The target is a sigma factor-like helix-turn-helix DNA-binding protein from Acidithiobacillus: MARSSIIATPTQLAALLKRLRLDHALTQKQLGEKMGLSQERISVIESHPEKLSIDQFLTVLMVLDARMEIRTGSSAVADTGNDEAEPW

The starting binder is a nanobody: QVQLQESGGGLVQPGGSLRLSCAASGLFPIPLGASWYRQAPGKERELVATTYNLSDDTQYADSVKGRFTISRDNAKNTVSLQMNSLKPEDTAVYYCNLRVPVRGGAEDYWGQGTQVTVSS

Here is the predicted structure of the unmutated complex.
């Protein structure tokens, strides 16, 4: 089931990255092994994702089986609990 | 699909320099890592240099430290190996490897290799 999250702050982004890792039942070490990174480097990335470049951030999302979507315009119906509403 | 094309190999005198390049084409995510390997006749393929997208760590084989520099240009989807102070022992086929993110993981892609020959 696809989910979406609203990210407006670096703290929300950090929480998202941690949640995505935990949803895959991965430790920081195991995620690091997938990415060729140490556990310590994964910990820094999760704590300070705002320091990633855009290309680094997109790479992290792909490894975690996630995608970034940009919604433009407004739909009050979509905001009332339908996370899968298509933008129009 | 990722397609890799290596270039820059050739014949060079000892003490000379070459710059190898590896260009990736197609729809292509930014790699997690990029490496150069080499294989001399009758020997096993050995790692020469590795760099990572999400880390400042760069690794070199001891035999090339201080002489070779790996670099990436993510905007052009290229990775390069600057080889200075070349020695006959550096003669080999050099291979580019890219570790590319895929949904939920990563995959490795290899080039076909480019010959570097260092002889007087």
């Amino acid at each position: 089931m696809a989910r979406s999250s609203i990210i407006a702050t670096p703290t929300q982004l950090a929480a998202l990255l941690k949640r995505l890792r935990l949803d895959h039942a991965l430790t920081q070490k195991q995620l690091g092994e997938k990415m060729g990174l140490s556990q310590e480097r994964i910990s820094v990335i999760e704590s300070h994702p705002e320091k990633l470049s855009i290309d680094q951030f997109l790479t992290v999302l792909m490894v975690l089986d996630a995608r970034m979507e940009i919604r433009t315009g407004s739909s009050a119906v979509a905001d009332t609990g339908n996370d899968e509403a298509e933008p129009w | 699909q990722v397609q890799l094309q290596e270039s820059g190999g050739g014949l060079v005198q000892p003490g000379g320099s070459l710059r190898l390049s590896c260009a990736a084409s197609g729809l292509f995510p930014i790699p997690l890592g990029a490496s150069w390997y080499r294989q001399a006749p009758g020997k096993e393929r050995e790692l020469v240099a590795t760099t990572y997208n999400l880390s400042d760590d760069t690794q070199y084989a001891d035999s090339v430290k201080g002489r070779f520099t790996i670099s990436r240009d993510n905007a052009k989807n290229t990775v390069s190996l600057q080889m200075n102070s070349l020695k006959p022992e550096d003669t080999a086929v050099y291979y580019c490897n890219l570790r590319v993110p895929v949904r939920g993981g990563a995959e490795d892609y290899w080039g076909q290799g480019t010959q570097v020959t260092v002889s007087s």

The site is mostly helical. It offers nonpolar target side chains (M35, L37, I45, L52, L58, V60, M62, V63), polar Q56 and T59, and charged residues including K34, R41, D55 and D65. Mutations are always in the binder, and numbering runs sequentially along each chain, without an antibody scheme. Each mutant is compared with the reference, the best design so far. All structures and binding effects here are computed, and only experiments could confirm them.

Q: The starting design has no reliable placement on the target. What does L54→F in its CDR2 loop do?

A: The ranking is about the same. Neither version docks convincingly, so there are no contacts to interpret, and the start remains the reference.

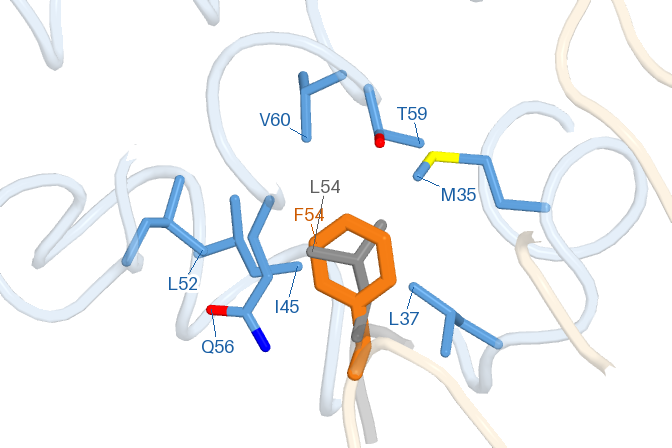
L54→F near target L37, I45 and V60, with the old side chain gray, the new one orange and target residues blue. Throughout, dashed lines are the polar contacts of just the one model drawn; the discussion ignores those that don't recur across predictions.

Q: What about S55→G, next door?

A: This mutant ranks lower and is set aside. Glycine may loosen the loop, but with both placements uncertain, contacts cannot tell us why.

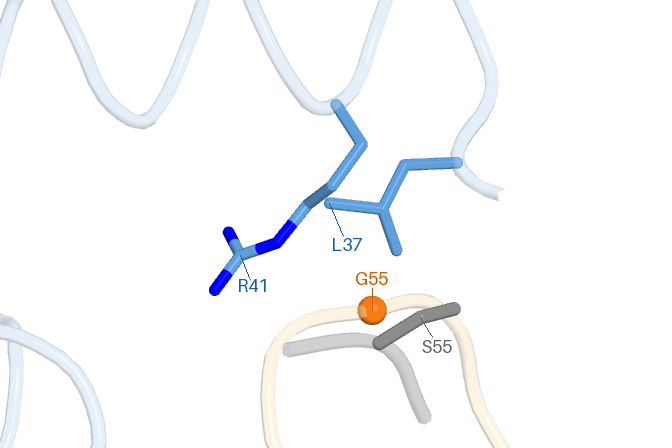
S55→G with target L37 and R41.

Q: How does N53→F, also in CDR2, fare?

A: It is predicted to improve binding and becomes the reference. The nanobody now takes a definite position, with the backbone of F53 hydrogen-bonded to target Q56. That bond needs no aromatic ring, so the benefit may come from shaping the loop or from suiting a largely nonpolar site better than asparagine does.

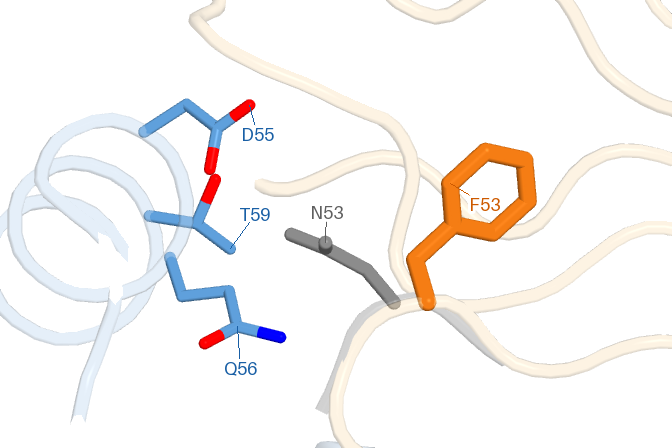
N53→F with target D55, Q56 and T59.

Q: With F53 in place, what follows from I30→V in CDR1?

A: It is expected to hurt. Binder I30 rests against target D55 and Q56, and its backbone hydrogen-bonds to T59. With valine, one carbon smaller, the docking becomes uncertain, which suggests that side-chain reach matters here.

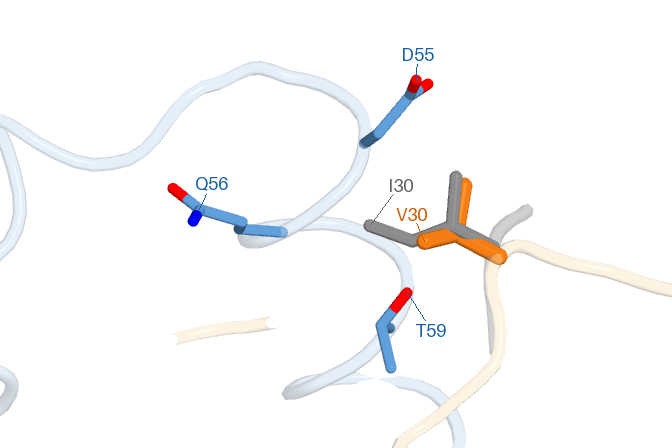
I30→V with target D55, Q56 and T59.

Q: Suppose P29→F in CDR1 comes with V102→F and G105→V in CDR3?

A: The mutant ranks far lower and has no dependable placement. In the reference, P29 lies against target D55, L58 and M62, V102 grazes M62 and V63, and G105 shares a backbone hydrogen bond with V63. The added bulk could crowd this surface, though no single mutation can be blamed.

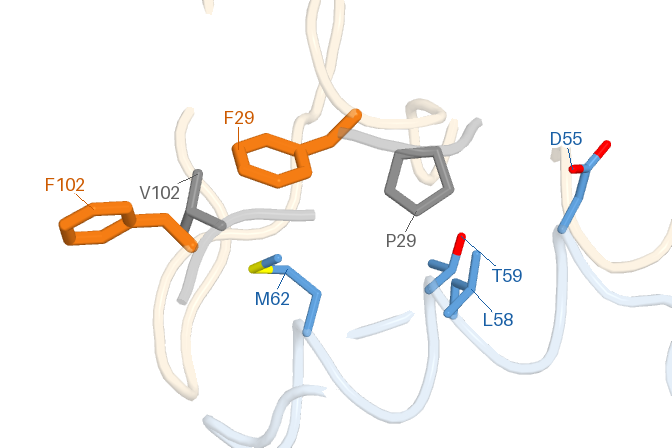
P29→F and V102→F with target D55, L58, T59 and M62.

Q: What happens with I30→L?

A: The swap is predicted to be tolerated, without a gain, so the reference keeps I30. Leucine preserves the packing against target D55 and Q56 and the backbone bond to T59. Set beside valine, it suggests that size matters more than where the chain branches.

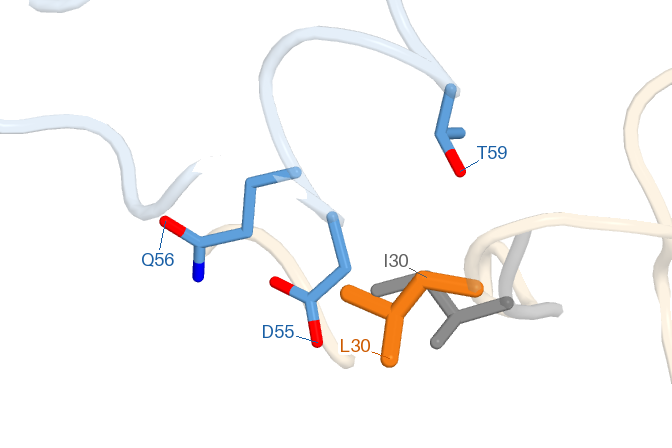
I30→L with target D55, Q56 and T59.

Q: And V102→R in CDR3?

A: This is predicted to be very damaging. Valine only brushes target M62 and V63, yet arginine leaves the complex poorly defined. A long, charged side chain may be hard to accommodate beside those nonpolar residues.

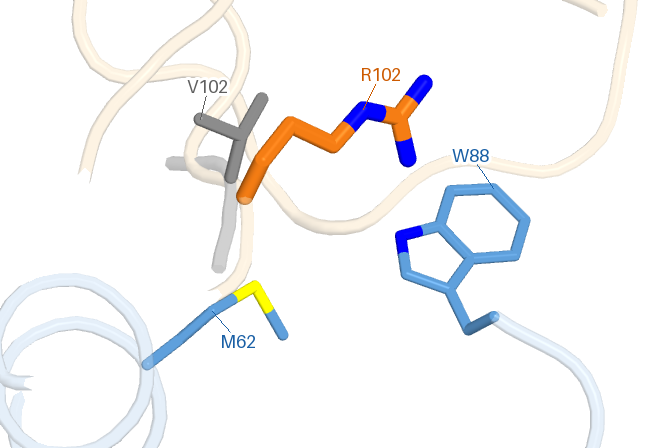
V102→R with target M62 and W88.

Q: What comes of combining F28→L and P29→E in CDR1 with L54→I in CDR2?

A: The mutant is predicted to bind much more weakly, and its position becomes unclear. Beforehand, binder F28 lightly touches target M62, P29 meets D55, L58 and M62, and L54 meets L37 and Q56 while its backbone bonds to R41. Glutamate could be repelled by target D55, but the three effects cannot be separated.

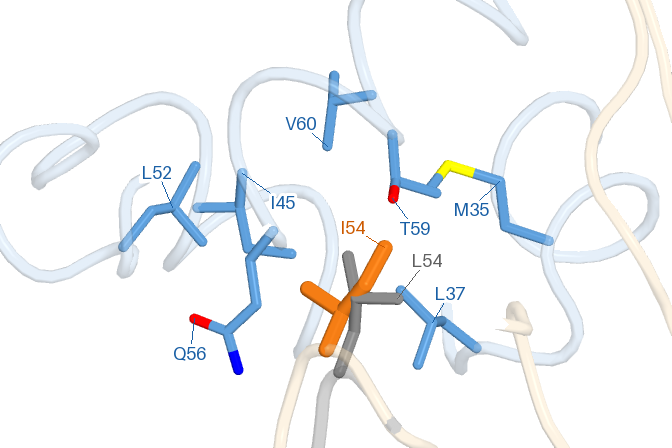
L54→I with target residues including L37, I45 and Q56.

Q: How does P29→A do by itself?

A: It ranks far lower, with no trustworthy docking. Alanine offers less surface to target D55, L58 and M62 and lacks proline's backbone constraint. Either loss could matter, and this time the effect belongs to position 29 alone.

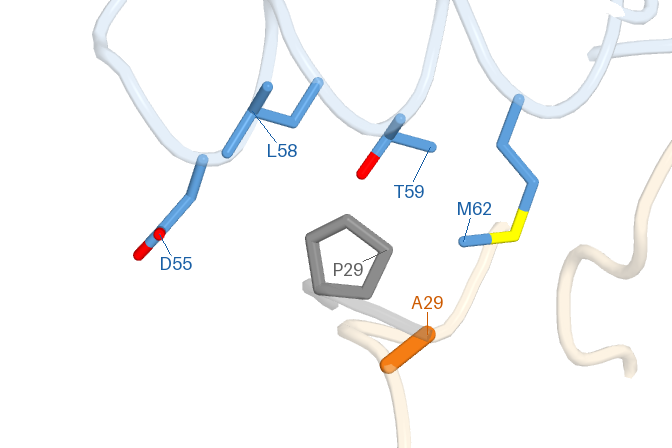
P29→A with target D55, L58, T59 and M62.

Q: Where does I30→N land?

A: Far below the reference. Isoleucine's contacts with target D55, Q56 and T59 give way to an unsettled complex. Asparagine resembles the tolerated leucine in shape but is polar, so the position appears to need nonpolar character as well as size.

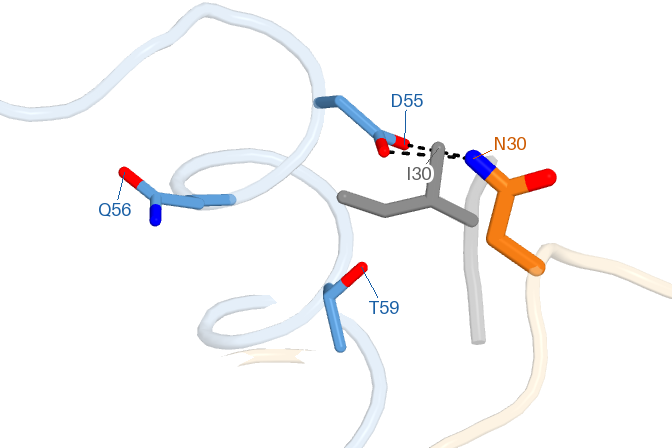
I30→N with target D55, Q56 and T59.

Q: What does L54→F do in the current reference?

A: It is predicted to bind more tightly, and F54 is carried forward with F53. The ring keeps leucine's contacts with target L37 and Q56 and also reaches I45, L52, T59 and V60. The backbone bond to target R41 survives, although binder L32 loses touch with V63. The same mutation made no difference at the start, so filling this hydrophobic patch probably pays only once F53 has settled the binder.

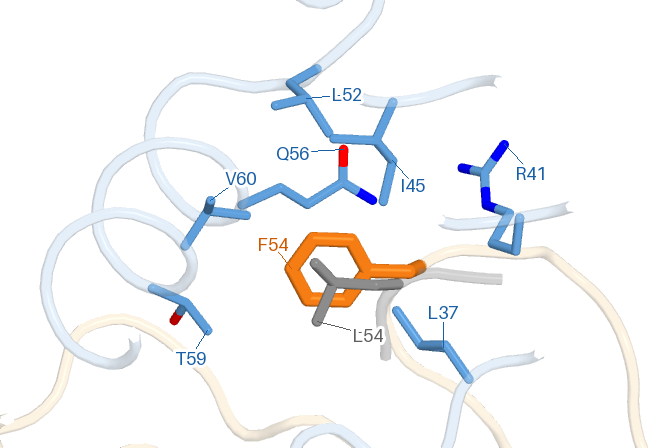
L54→F with target L37, R41, I45, L52, Q56, T59 and V60.

Q: Take one mutation in each CDR: P29→G, D57→E and A106→Y. What is the result?

A: Together they are predicted to impair binding severely. Glycine gives up proline's contacts with target D55, L58, T59 and M62. Binder I30 and F54 lose their backbone bonds to the target, and L32 leaves target T59. Gains around target K34, M35 and G36, including Y106 packing and a light touch from E57, apparently cannot compensate. Losing proline is a plausible cause, given the alanine mutant.

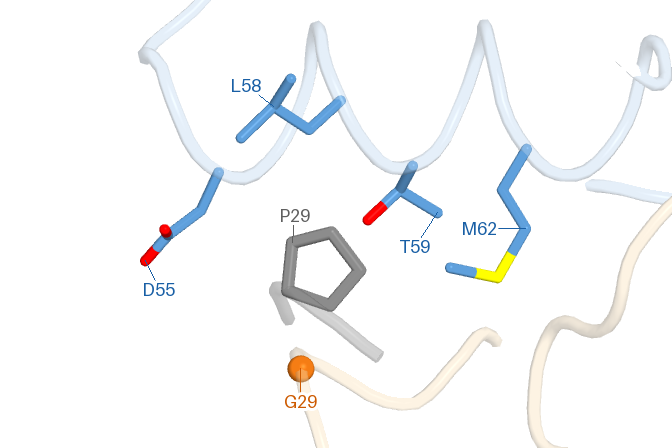
P29→G with target D55, L58, T59 and M62.

Q: What about A106→Y alone, in CDR3?

A: It ranks lower. Tyrosine lies against target K34, which alanine scarcely reaches, so the contacts do not explain the drop. The triple mutant falls further, suggesting that its other mutations add harm.

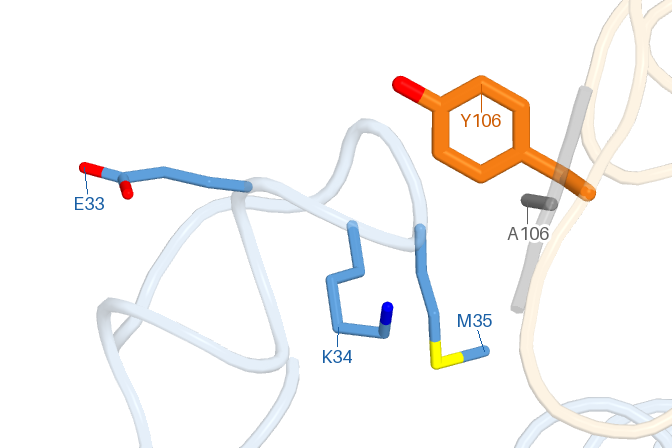
A106→Y with target E33, K34 and M35.

Q: How do L32→W, F54→N and A106→W, again one per CDR, fare together?

A: They are expected to hurt greatly, and no credible binding arrangement remains. Tryptophan may be too large where binder L32 meets target M35 and T59, and asparagine seems a poor substitute for F54 in its hydrophobic patch. W106 also adds bulk near target K34. Their separate costs are unknown.

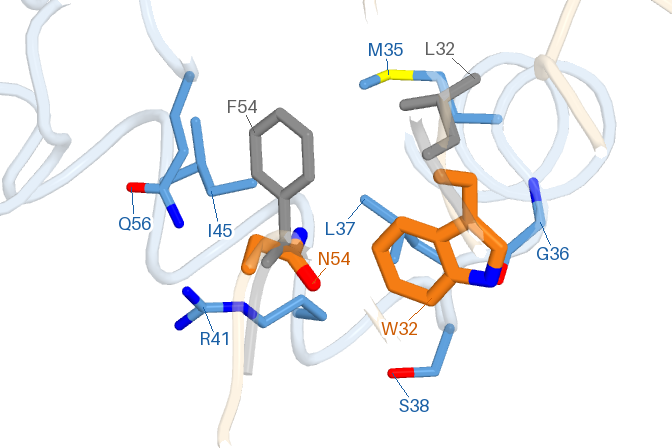
F54→N and L32→W, laid onto the reference's pose, with target M35, L37, I45 and Q56.

Q: What is the effect of Y52→N in CDR2?

A: Predicted binding is much weaker. Tyrosine has no lasting target contact, whereas asparagine hydrogen-bonds to the backbone of target M35 and G36, and binder F54 gains contacts too. However, binder P29 comes away from target D55, L58 and T59. New bonds in one loop may be pulling another out of place.

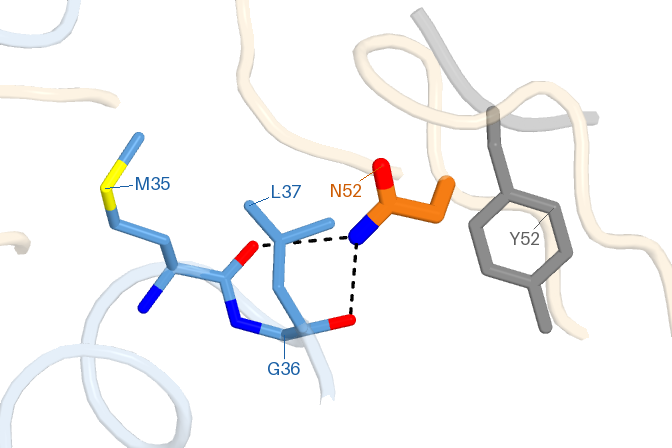
Y52→N with target M35, G36 and L37.

Q: And if Y52→N comes with S55→G and, in CDR3, V100→L?

A: This mutant ranks far higher, and all three mutations enter the reference. N52 now rests on target L37, while positions 55 and 100 make no persistent target contact before or after. Binder I30 gains packing with target T59, L32 with V63, and F53 with M35. In exchange, P29 loses target D55 and M62, and F53 loses its backbone bond to Q56.

Y52→N alone ranked far lower, S55→G ranked lower in the starting design, and V100→L is untested alone. The credit therefore goes to the combination, which may reshape the loops so that existing side chains fit better.

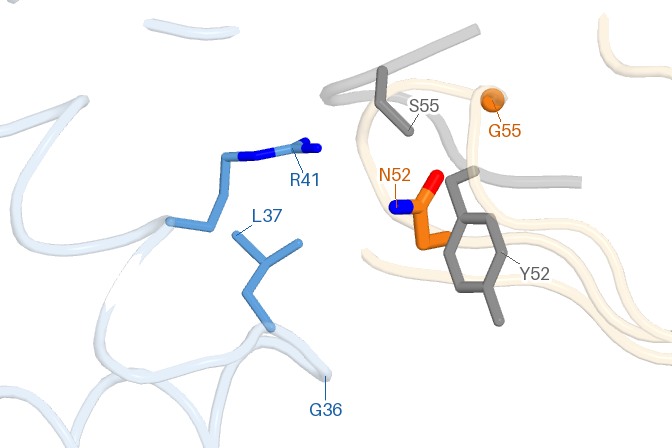
Y52→N and S55→G with target G36, L37 and R41.

Q: From this reference, what does F53→H do?

A: It is predicted to be highly damaging. Phenylalanine nestles among target M35, L37, Q56, T59 and V60, whereas H53 makes only a backbone hydrogen bond to Q56. Binder F54 picks up contacts, but P29 and I30 lose some. The smaller, more polar ring seems unable to anchor this patch.

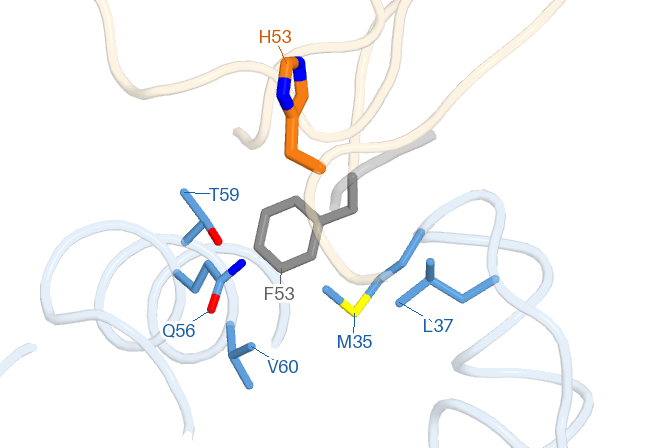
F53→H with target M35, L37, Q56, T59 and V60.

Q: How does R103→Q in CDR3 compare?

A: It ranks about level, so R103 stays. Arginine forms a salt bridge with target D65. Glutamine instead touches and hydrogen-bonds to D65 and bonds to the backbone of target A66, which may make up for the lost charge pair.

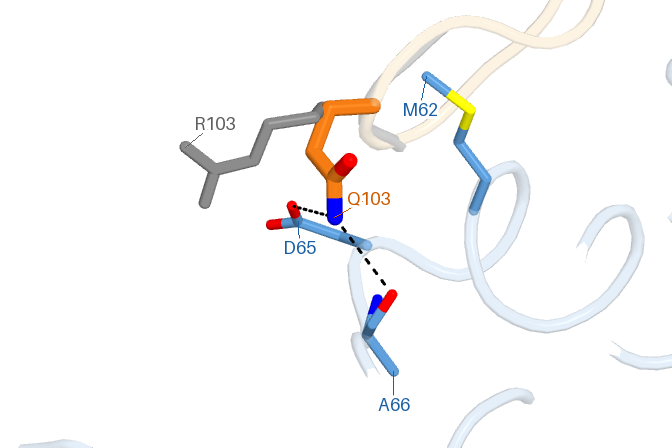
R103→Q with target M62, D65 and A66.

Q: What happens with G105→D in the same loop?

A: Predicted binding is essentially unchanged, and the reference keeps G105. Aspartate retains the backbone bond with target V63 and adds a salt bridge to K34. The cost of stripping water from the charges may offset their attraction.

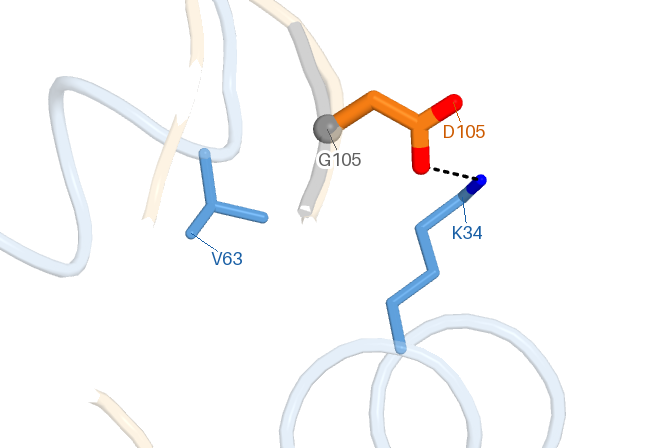
G105→D with target K34 and V63.

The best design carries Y52→N, N53→F, L54→F, S55→G and V100→L. It ranks far above the start and has a confidently modelled interface.

Its sequence is: QVQLQESGGGLVQPGGSLRLSCAASGLFPIPLGASWYRQAPGKERELVATTNFFGDDTQYADSVKGRFTISRDNAKNTVSLQMNSLKPEDTAVYYCNLRLPVRGGAEDYWGQGTQVTVSS

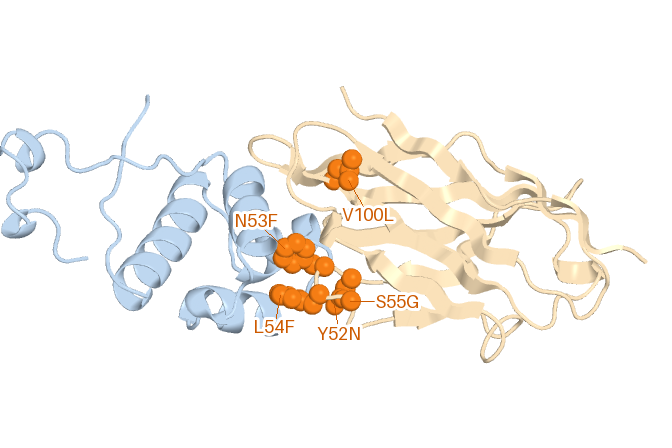
The final complex, with the target pale blue, the binder pale orange and side chains that differ from the start as orange spheres.

For this target, the predictions favor two phenylalanines in CDR2: F53 against target M35, L37, T59 and V60, and F54 against L37, I45 and L52. In CDR1 they favor proline at 29, over target L58 and T59, and isoleucine or leucine at 30, with binder F28 and L32 extending the nonpolar surface. N52, G55 and L100 are supported only as a set.

Polar contacts surround this core. Binder D56 pairs with target R41, R99 bonds to the backbone of K34, and G104 and G105 bond backbone to backbone with M62 and V63, while binder P101 rests on T59 and M62. Either arginine or glutamine at 103 suits target D65.

The predictions argue against replacing P29, shrinking position 30, putting polar side chains at 30 or 53, and introducing arginine at 102 or tyrosine at 106. They favor preserving the joint nonpolar fit of CDR1 and CDR2 over adding contacts at its edge.